# Reading the interface of a minibinder for a bacterial lyase

An arginine flanked by two tyrosines stands out on this target, a bacterial lyase family protein, or possibly one domain of it. Around that charged side chain lie hydrophobic helix surfaces and polar loops. The binder has 66 residues and meets the site with two helices.

Target sequence: SPQISALGQLKAACAQVNKDLGLLDAEKADAIIVAAKEIAANEHDDQFPIDVFQTGSGTSSNMNTNEVIANLALEHLGYAKGRYDVINPNDHVNKSQSTNDAYPSGFRLGLYAQVEALLA

Starting binder: NEKKIREIQGMLSVLRQIAREKRRKRDEAAASGAPDAKRRYANYAFMYNDIMGMISKLERKLRALQ

The predicted pose of the binder on its target:
Amino acid sequence: SPQISALGQLKAACAQVNKDLGLLDAEKADAIIVAAKEIAANEHDDQFPIDVFQTGSGTSSNMNTNEVIANLALEHLGYAKGRYDVINPNDHVNKSQSTNDAYPSGFRLGLYAQVEALLA
Amino acid sequence: NEKKIREIQGMLSVLRQIAREKRRKRDEAAASGAPDAKRRYANYAFMYNDIMGMISKLERKLRALQ
Repeated sequence: SPQISALGQLKAACAQVNKDLGLLDAEKADAIIVAAKEIAANEHDDQFPIDVFQTGSGTSSNMNTNEVIANLALEHLGYAKGRYDVINPNDHVNKSQSTNDAYPSGFRLGLYAQVEALLA
Repeated sequence: NEKKIREIQGMLSVLRQIAREKRRKRDEAAASGAPDAKRRYANYAFMYNDIMGMISKLERKLRALQ
């Protein structure tokens, strides 16, 4: 679906920015980027449960996307699914995207990069 | 144009979800009475307005392609 593809593109862009800023380990960032690009290509639409379509909640969609990416990235690196001590959906995939008190530069730059690409 | 239209529609859906979340957090900060409520309000309002600007640009692009 176009929504899933857009989430994948955004996650790849954010991981790239976090890598470039030194906020995310390069090996983990590269694995996350590969996983996110697979999602952007709609290669894993079956991993997104039906509630992505029913609620429209950004929080549910983001959490699910982070988990799918983390597990794909873990598999790419040769780890079992669920090894979140190695690649964590919150600490690594969602790095710089929690906006409790700040607009993180990595999130803003990743978002801008994807929007500008679509405007071109 | 059909591939680009679909890509823009997908991104608009994601951005609208994010905008709703930031609007909610902005309003929660306004109602909270917490010591940092003013700062949190300003932060979420800035994020919300920035995202709405992106939405507006993409909506214009979408109309131009259709």

Every structure and outcome here is computed from a modelled interface, not measured. Each variant carries mutations in the binder and is compared with the parent, the best design so far.

## 1. Arg39Asn + Lys61Ile

On binder helix 2, Arg39 grazes the target's Asp101, while Lys61 lies against target Leu119 and hydrogen-bonds to its backbone. What does this pair do to predicted affinity?

Prediction: It lowers it sharply, and no reliable pose emerges. Isoleucine cannot donate that hydrogen bond, a possible cause, though Arg39Asn also removes a positive charge near an aspartate.

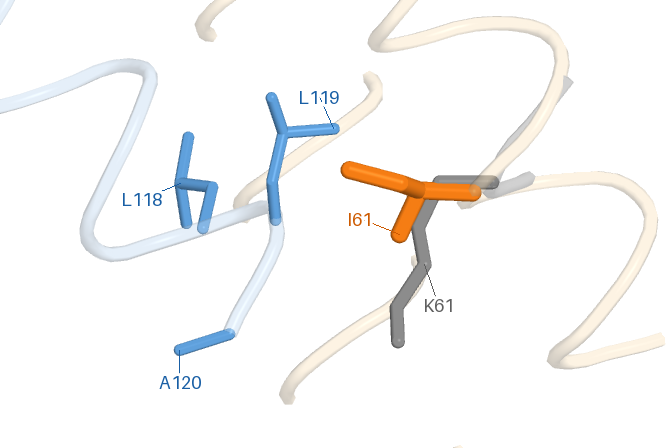
Lys61Ile overlaid on the earlier pose near target Leu118, Leu119 and Ala120, with the old side chain gray, the new one orange and target residues blue. Dashes in these pictures mark polar contacts in a single prediction; a bond that most other predictions lack is treated as absent in the text.

## 2. Lys4Glu + Leu58Ala

Lys4, on binder helix 1, touches target Leu118 and hydrogen-bonds to the backbone there and at Ala120. Leu58, on helix 2, nestles against target Val115, Leu118 and Leu119. Is predicted binding impaired?

Prediction: Yes, severely, and the binder cannot be placed with confidence. Glutamate cannot donate to backbone carbonyls, and alanine covers little of a hydrophobic patch. Either loss could be responsible.

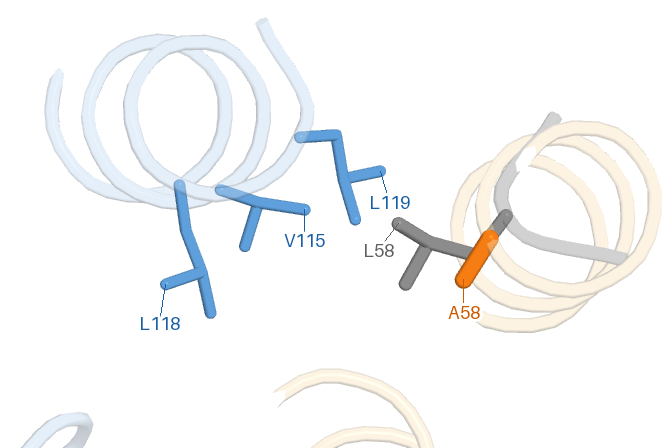
Leu58Ala with target Val115, Leu118 and Leu119.

## 3. Gly10Lys + Asn43Tyr

Gly10, on helix 1, skims the target's Pro2, Gln3 and Ala6. Asn43, on helix 2, hydrogen-bonds to target Asp101's backbone and touches Ala102. Does this variant at least match the parent's predicted binding?

Prediction: No, it falls far short, with no dependable pose. Both new side chains are larger and may crowd the target.

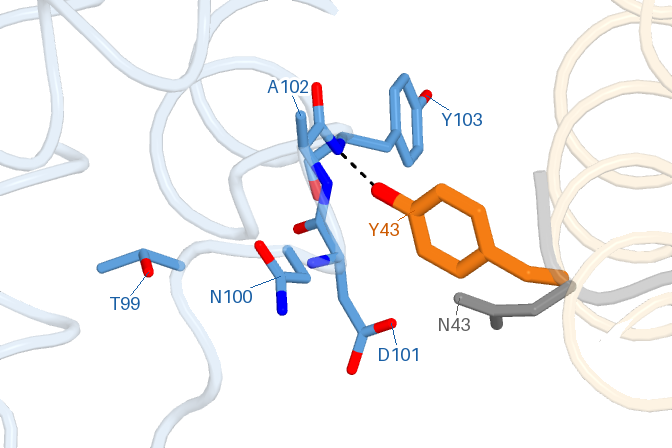
Asn43Tyr beside the target loop from Thr99 to Tyr103.

## 4. Met11Tyr + Asn43Val

Met11, on helix 1, rests on target Ala6 and Leu118, and Asn43 makes its hydrogen bond to the target loop. How does predicted affinity respond to these replacements?

Prediction: It drops steeply, leaving the pose uncertain. Both Asn43 replacements give up the side-chain amide, which may matter, but tyrosine also brings a hydroxyl toward a largely nonpolar surface.

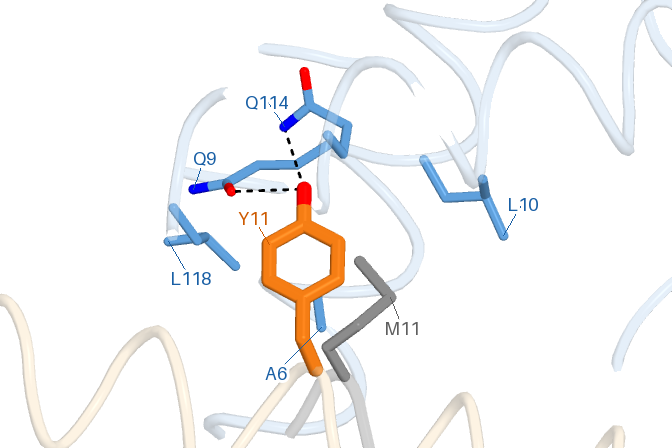
Met11Tyr with target Ala6, Gln9, Leu10, Gln114 and Leu118.

## 5. Met11Phe + Ser13Phe

Met11 contacts target Ala6 and Leu118, and Ser13, on the same helix, touches target Gln3. Do two phenylalanines impair predicted binding?

Prediction: Not at all; it is enhanced, and this variant becomes the parent. Phe11 keeps both contacts and adds target Leu10 and Gln114, while Phe13 keeps Gln3 and reaches target Phe53. Elsewhere, binder Asp50 gains contact with target Tyr112, and Lys4 stops packing on target Leu118. More buried nonpolar surface is a plausible reason, though the credit cannot be divided.

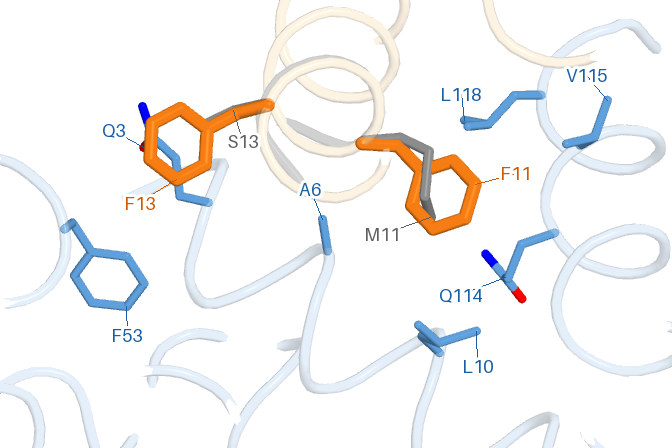
Met11Phe + Ser13Phe with target residues including Gln3, Leu10, Phe53 and Leu118.

## 6. Met47His + Asp50Leu

On helix 2, Met47 lies against target Thr99 and Tyr103. Asp50 forms a salt bridge with the target's central arginine, Arg108, and hydrogen-bonds to the flanking Tyr103 and Tyr112. Suppose you need predicted binding as good as the parent's: does this variant clear that bar?

Prediction: No, it falls short. His47 touches target Pro104 instead, and Leu50 rests on Arg108 and Tyr112 without polar bonds. Binder Lys22 also loses its hold on target Thr99. Nonpolar contact probably makes a poor substitute for the aspartate's network, although His47 may contribute.

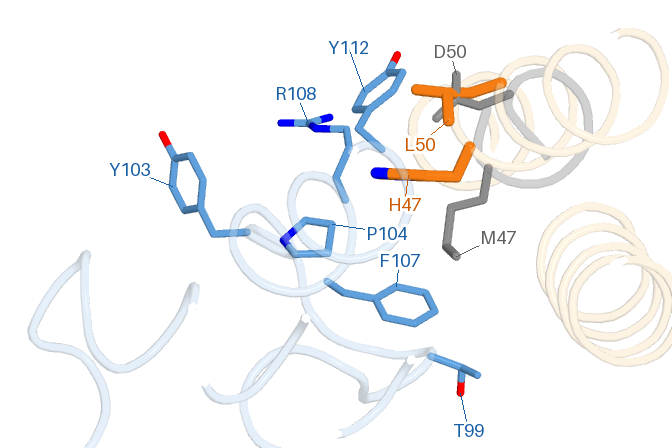
Met47His + Asp50Leu with target residues including Tyr103, Pro104, Arg108 and Tyr112.

## 7. Lys4Arg + Phe46Asp

Lys4 now hydrogen-bonds to the target backbone at Ala117, Leu118 and Ala120. Phe46, on helix 2, leans on target Tyr103 and Arg108. What happens to predicted affinity?

Prediction: Nothing meaningful; it holds steady, and the parent stays. Arg4 retains the bonds to Leu118 and Ala120, while Asp46 trades packing for a salt bridge to Arg108. Both exchanges may be roughly even, or their effects may cancel.

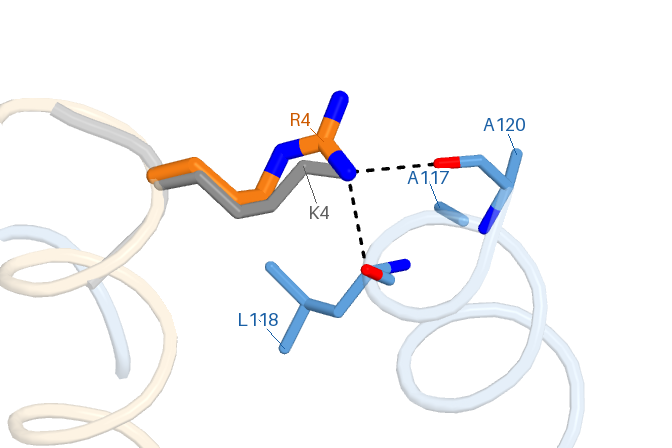
Lys4Arg with target Ala117, Leu118 and Ala120.

## 8. Phe11Arg + Lys57Asn

Phe11 sits among target Ala6, Leu10, Gln114 and Leu118, and Lys57, on helix 2, lies along target Leu119. Does predicted binding suffer?

Prediction: Yes, heavily, and the modelling settles on no trustworthy pose. Burying arginine's charge among leucines is the likelier problem, though the shorter Asn57 may also lose contact.

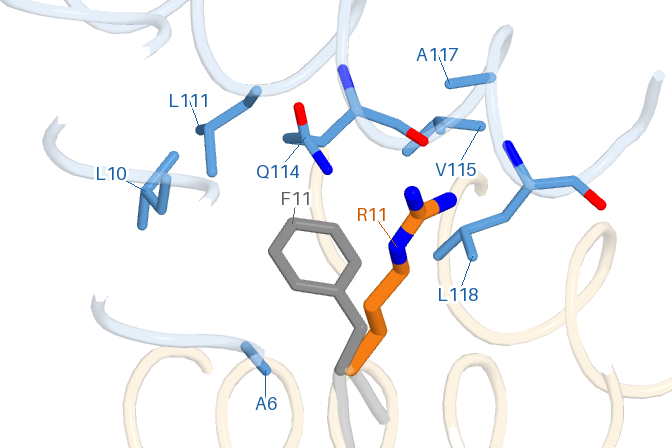
Phe11Arg overlaid on the earlier pose, with target residues including Ala6, Leu10, Gln114 and Leu118.

## 9. Asp50Glu + Lys57Phe

Asp50 links the target's Tyr103, Arg108 and Tyr112, while Lys57 touches target Leu119. Is this variant predicted to be at least the parent's equal?

Prediction: No, it is far weaker, and its placement is unreliable. Glutamate keeps the charge but adds a carbon, which could misalign a closely fitted network. The bulk of Phe57 is another possible cause.

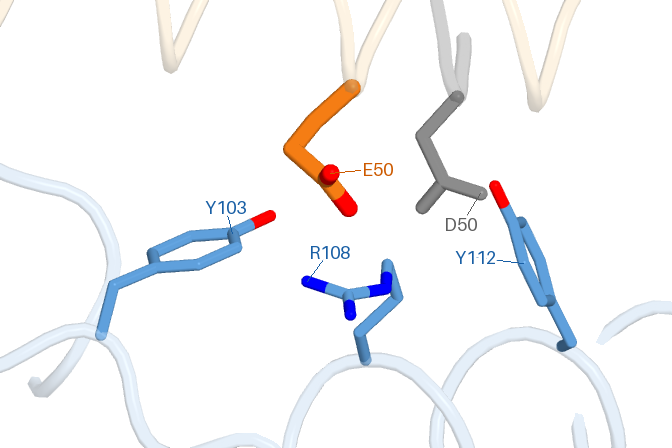
Asp50Glu with target Tyr103, Arg108 and Tyr112.

## 10. Glu7Thr + Lys22Leu

On helix 1, Glu7 only brushes target Leu118, whereas Lys22 touches and hydrogen-bonds to target Thr99. What do these mutations do to predicted affinity?

Prediction: They lower it greatly, and no convincing pose remains. Leucine cannot make the bond to Thr99, which may explain the drop. Threonine, less comfortable in helices than glutamate, could add to it.

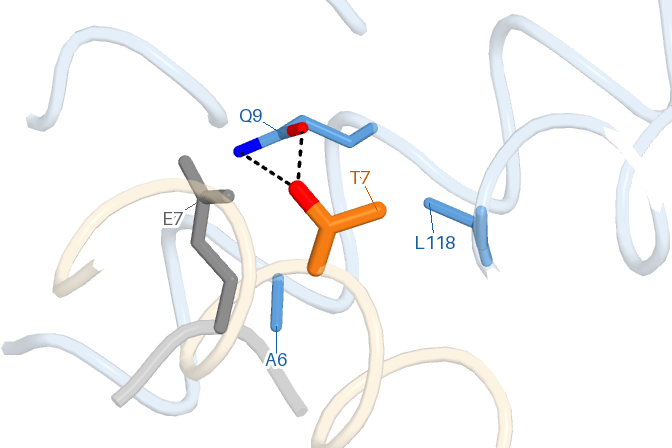
Glu7Thr with target Ala6, Gln9 and Leu118.

## 11. Phe11Tyr + Leu58Ala

Phe11 and Leu58 meet target Leu118 from different helices, with Leu58 also covering target Val115 and Leu119. Is predicted binding weakened?

Prediction: Yes, drastically, with no credible pose. Tyr11 and Ala58 have each appeared in another large loss, but never alone. An added hydroxyl and a shortened side chain could both disturb this hydrophobic cluster.

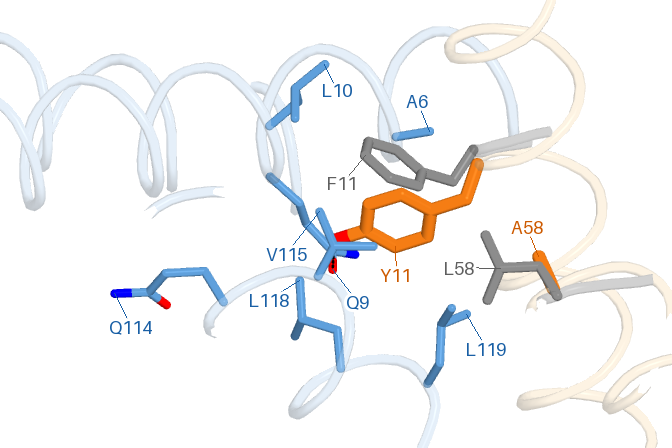
Phe11Tyr + Leu58Ala with target residues including Leu10, Val115, Leu118 and Leu119.

## 12. Gln17Ile + Lys57Gln

Gln17, on helix 1, hydrogen-bonds to target Gly56's backbone and touches Gly58. Lys57 rests on target Leu119. Does this variant meet the parent's standard of predicted binding?

Prediction: Yes, it roughly matches it, though the parent is kept. Ile17 makes only glancing contact with the two glycines, and Gln57 still lies on Leu119. Neither the hydrogen bond at 17 nor the charge at 57 appears essential.

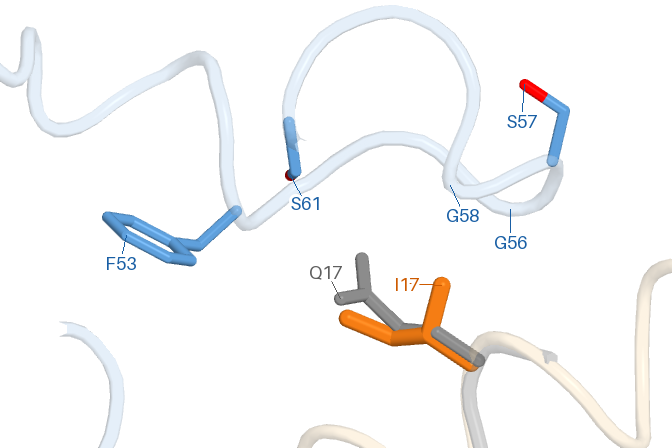
Gln17Ile with target Phe53, Gly56, Ser57, Gly58 and Ser61.

## 13. Ala42Gly + Tyr44His

On helix 2, Ala42 has no lasting contact with the target, and Tyr44 leans on target Asn100. Which way, if any, does predicted affinity move?

Prediction: It rises, and this variant becomes the parent. Gly42 still makes no steady contact, and His44 stays on Asn100. Binder Lys22 swaps its packing on target Thr99 for a hydrogen bond to that residue's backbone. A smaller ring may let the binder settle against the loop, but the contacts explain little.

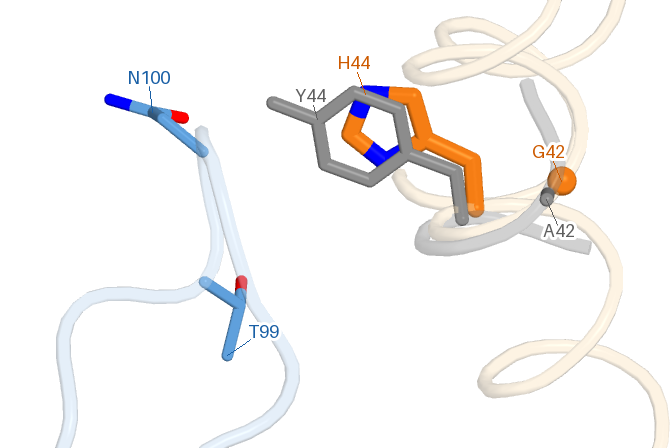
Ala42Gly + Tyr44His with target Thr99 and Asn100.

## 14. Asp50Val + Leu58Phe

Asp50 bonds to target Arg108 and both neighboring tyrosines, while Leu58 fits against target Val115, Leu118 and Leu119. Does this pair harm predicted binding?

Prediction: Yes, badly, and the binder's position becomes unclear. Valine can make none of aspartate's side-chain bonds, and phenylalanine may be too large for leucine's place.

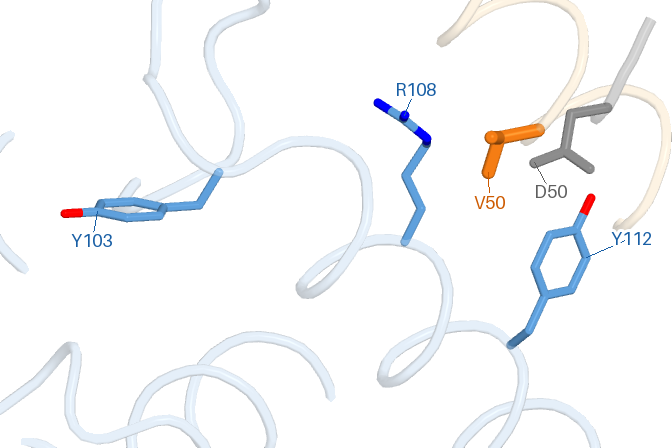
Asp50Val with target Tyr103, Arg108 and Tyr112.

## 15. Arg6His + Phe46Tyr

Arg6, on helix 1, just reaches target Pro2, and Phe46 contacts target Tyr103 and Arg108. Can this variant keep up with the parent in predicted binding?

Prediction: Yes, it is about level, and the parent remains. His6 is just as peripheral, and Tyr46 keeps Tyr103 but leaves Arg108. Together with the Asp46 result, this suggests that position 46 is forgiving.

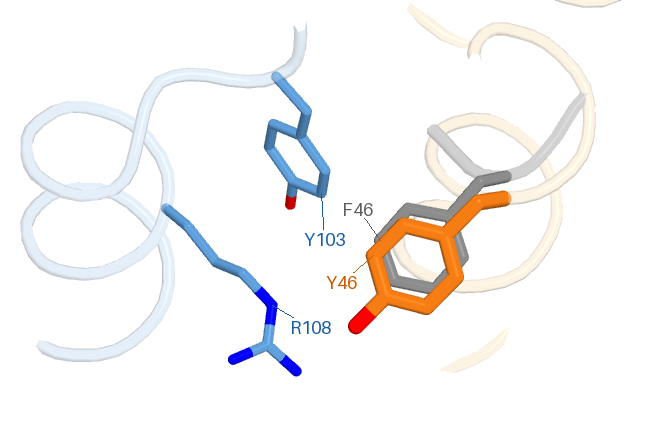
Phe46Tyr with target Tyr103 and Arg108.

## 16. Phe13Ile + Lys25Glu

Phe13 touches target Gln3 and Phe53, while Lys25, further along helix 1, has no persistent target contact. What is the effect on predicted affinity?

Prediction: It goes up, making this variant the parent. Ile13 touches only Gln3, and Glu25 grazes target Asn100. The contacts do not account for the gain, but they suggest that reaching Phe53 is dispensable.

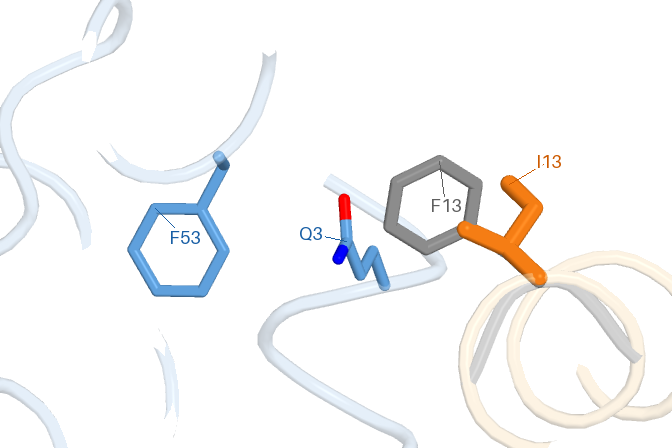
Phe13Ile with target Gln3 and Phe53.

## 17. Lys22Ser + Lys61Ile

Lys22 hydrogen-bonds to both the side chain and backbone of target Thr99. Lys61 touches target Leu119 and bonds to its backbone. Is predicted binding impaired?

Prediction: Yes, greatly. Ser22 has no steady contact, and Ile61 touches Leu119 without the hydrogen bond. Binder Lys57 and Leu58 lose Leu119, and Lys4 loses its bond to target Ala117, although His44 gains one to target Asn100's backbone. The two lysines probably secure opposite ends of the interface.

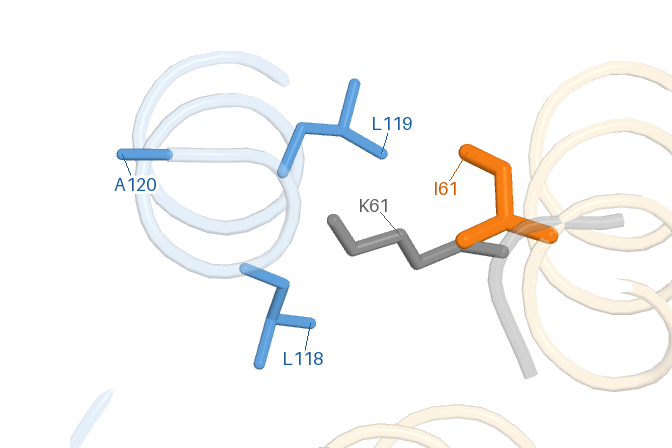
Lys61Ile with target Leu118, Leu119 and Ala120.

## What this target wants from a binder

The best design is variant 16, which differs from the start by Met11Phe + Ser13Ile + Lys25Glu + Ala42Gly + Tyr44His. It is predicted to bind far better, with a confidently modelled interface.

Final binder: NEKKIREIQGFLIVLRQIAREKRRERDEAAASGAPDAKRRYGNHAFMYNDIMGMISKLERKLRALQ

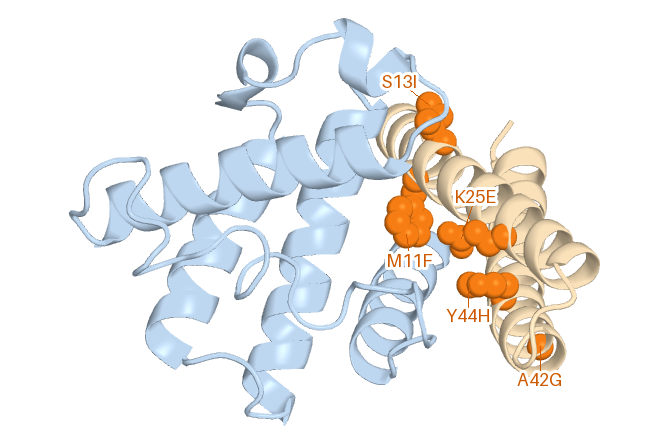
The final complex, with the target pale blue, the binder pale orange and side chains that differ from the start as orange spheres.

Because mutations came in pairs, each positional preference is an inference. The predictions favor a hydrophobic core, with binder Phe11 and Leu58 around target Leu118. In the model, binder Ile8, Val14, Met47 and Met54 extend that packing. Variants with tyrosine or arginine at 11, or alanine or phenylalanine at 58, all fare much worse.

At binder position 50, the predictions favor aspartate, a short acid that engages target Arg108, Tyr103 and Tyr112 together. Variants with leucine, valine and even glutamate there lose ground.

At the edges, they favor long, positively charged hydrogen-bond donors: Lys22 for target Thr99, Lys61 for the backbone of target Leu119, and lysine or arginine at 4 for the backbone around target Leu118. Binder Arg40 adds a modelled salt bridge to target Asp101, though it is never varied. Asn43 is worth keeping, even without a steady contact in the final model.

Binder positions 6, 13, 17 and 46 appear more adaptable, and 57 accepts glutamine. Above all, the predictions favor keeping charge out of the hydrophobic core and avoiding nonpolar or shortened replacements for Asp50 and the anchoring lysines.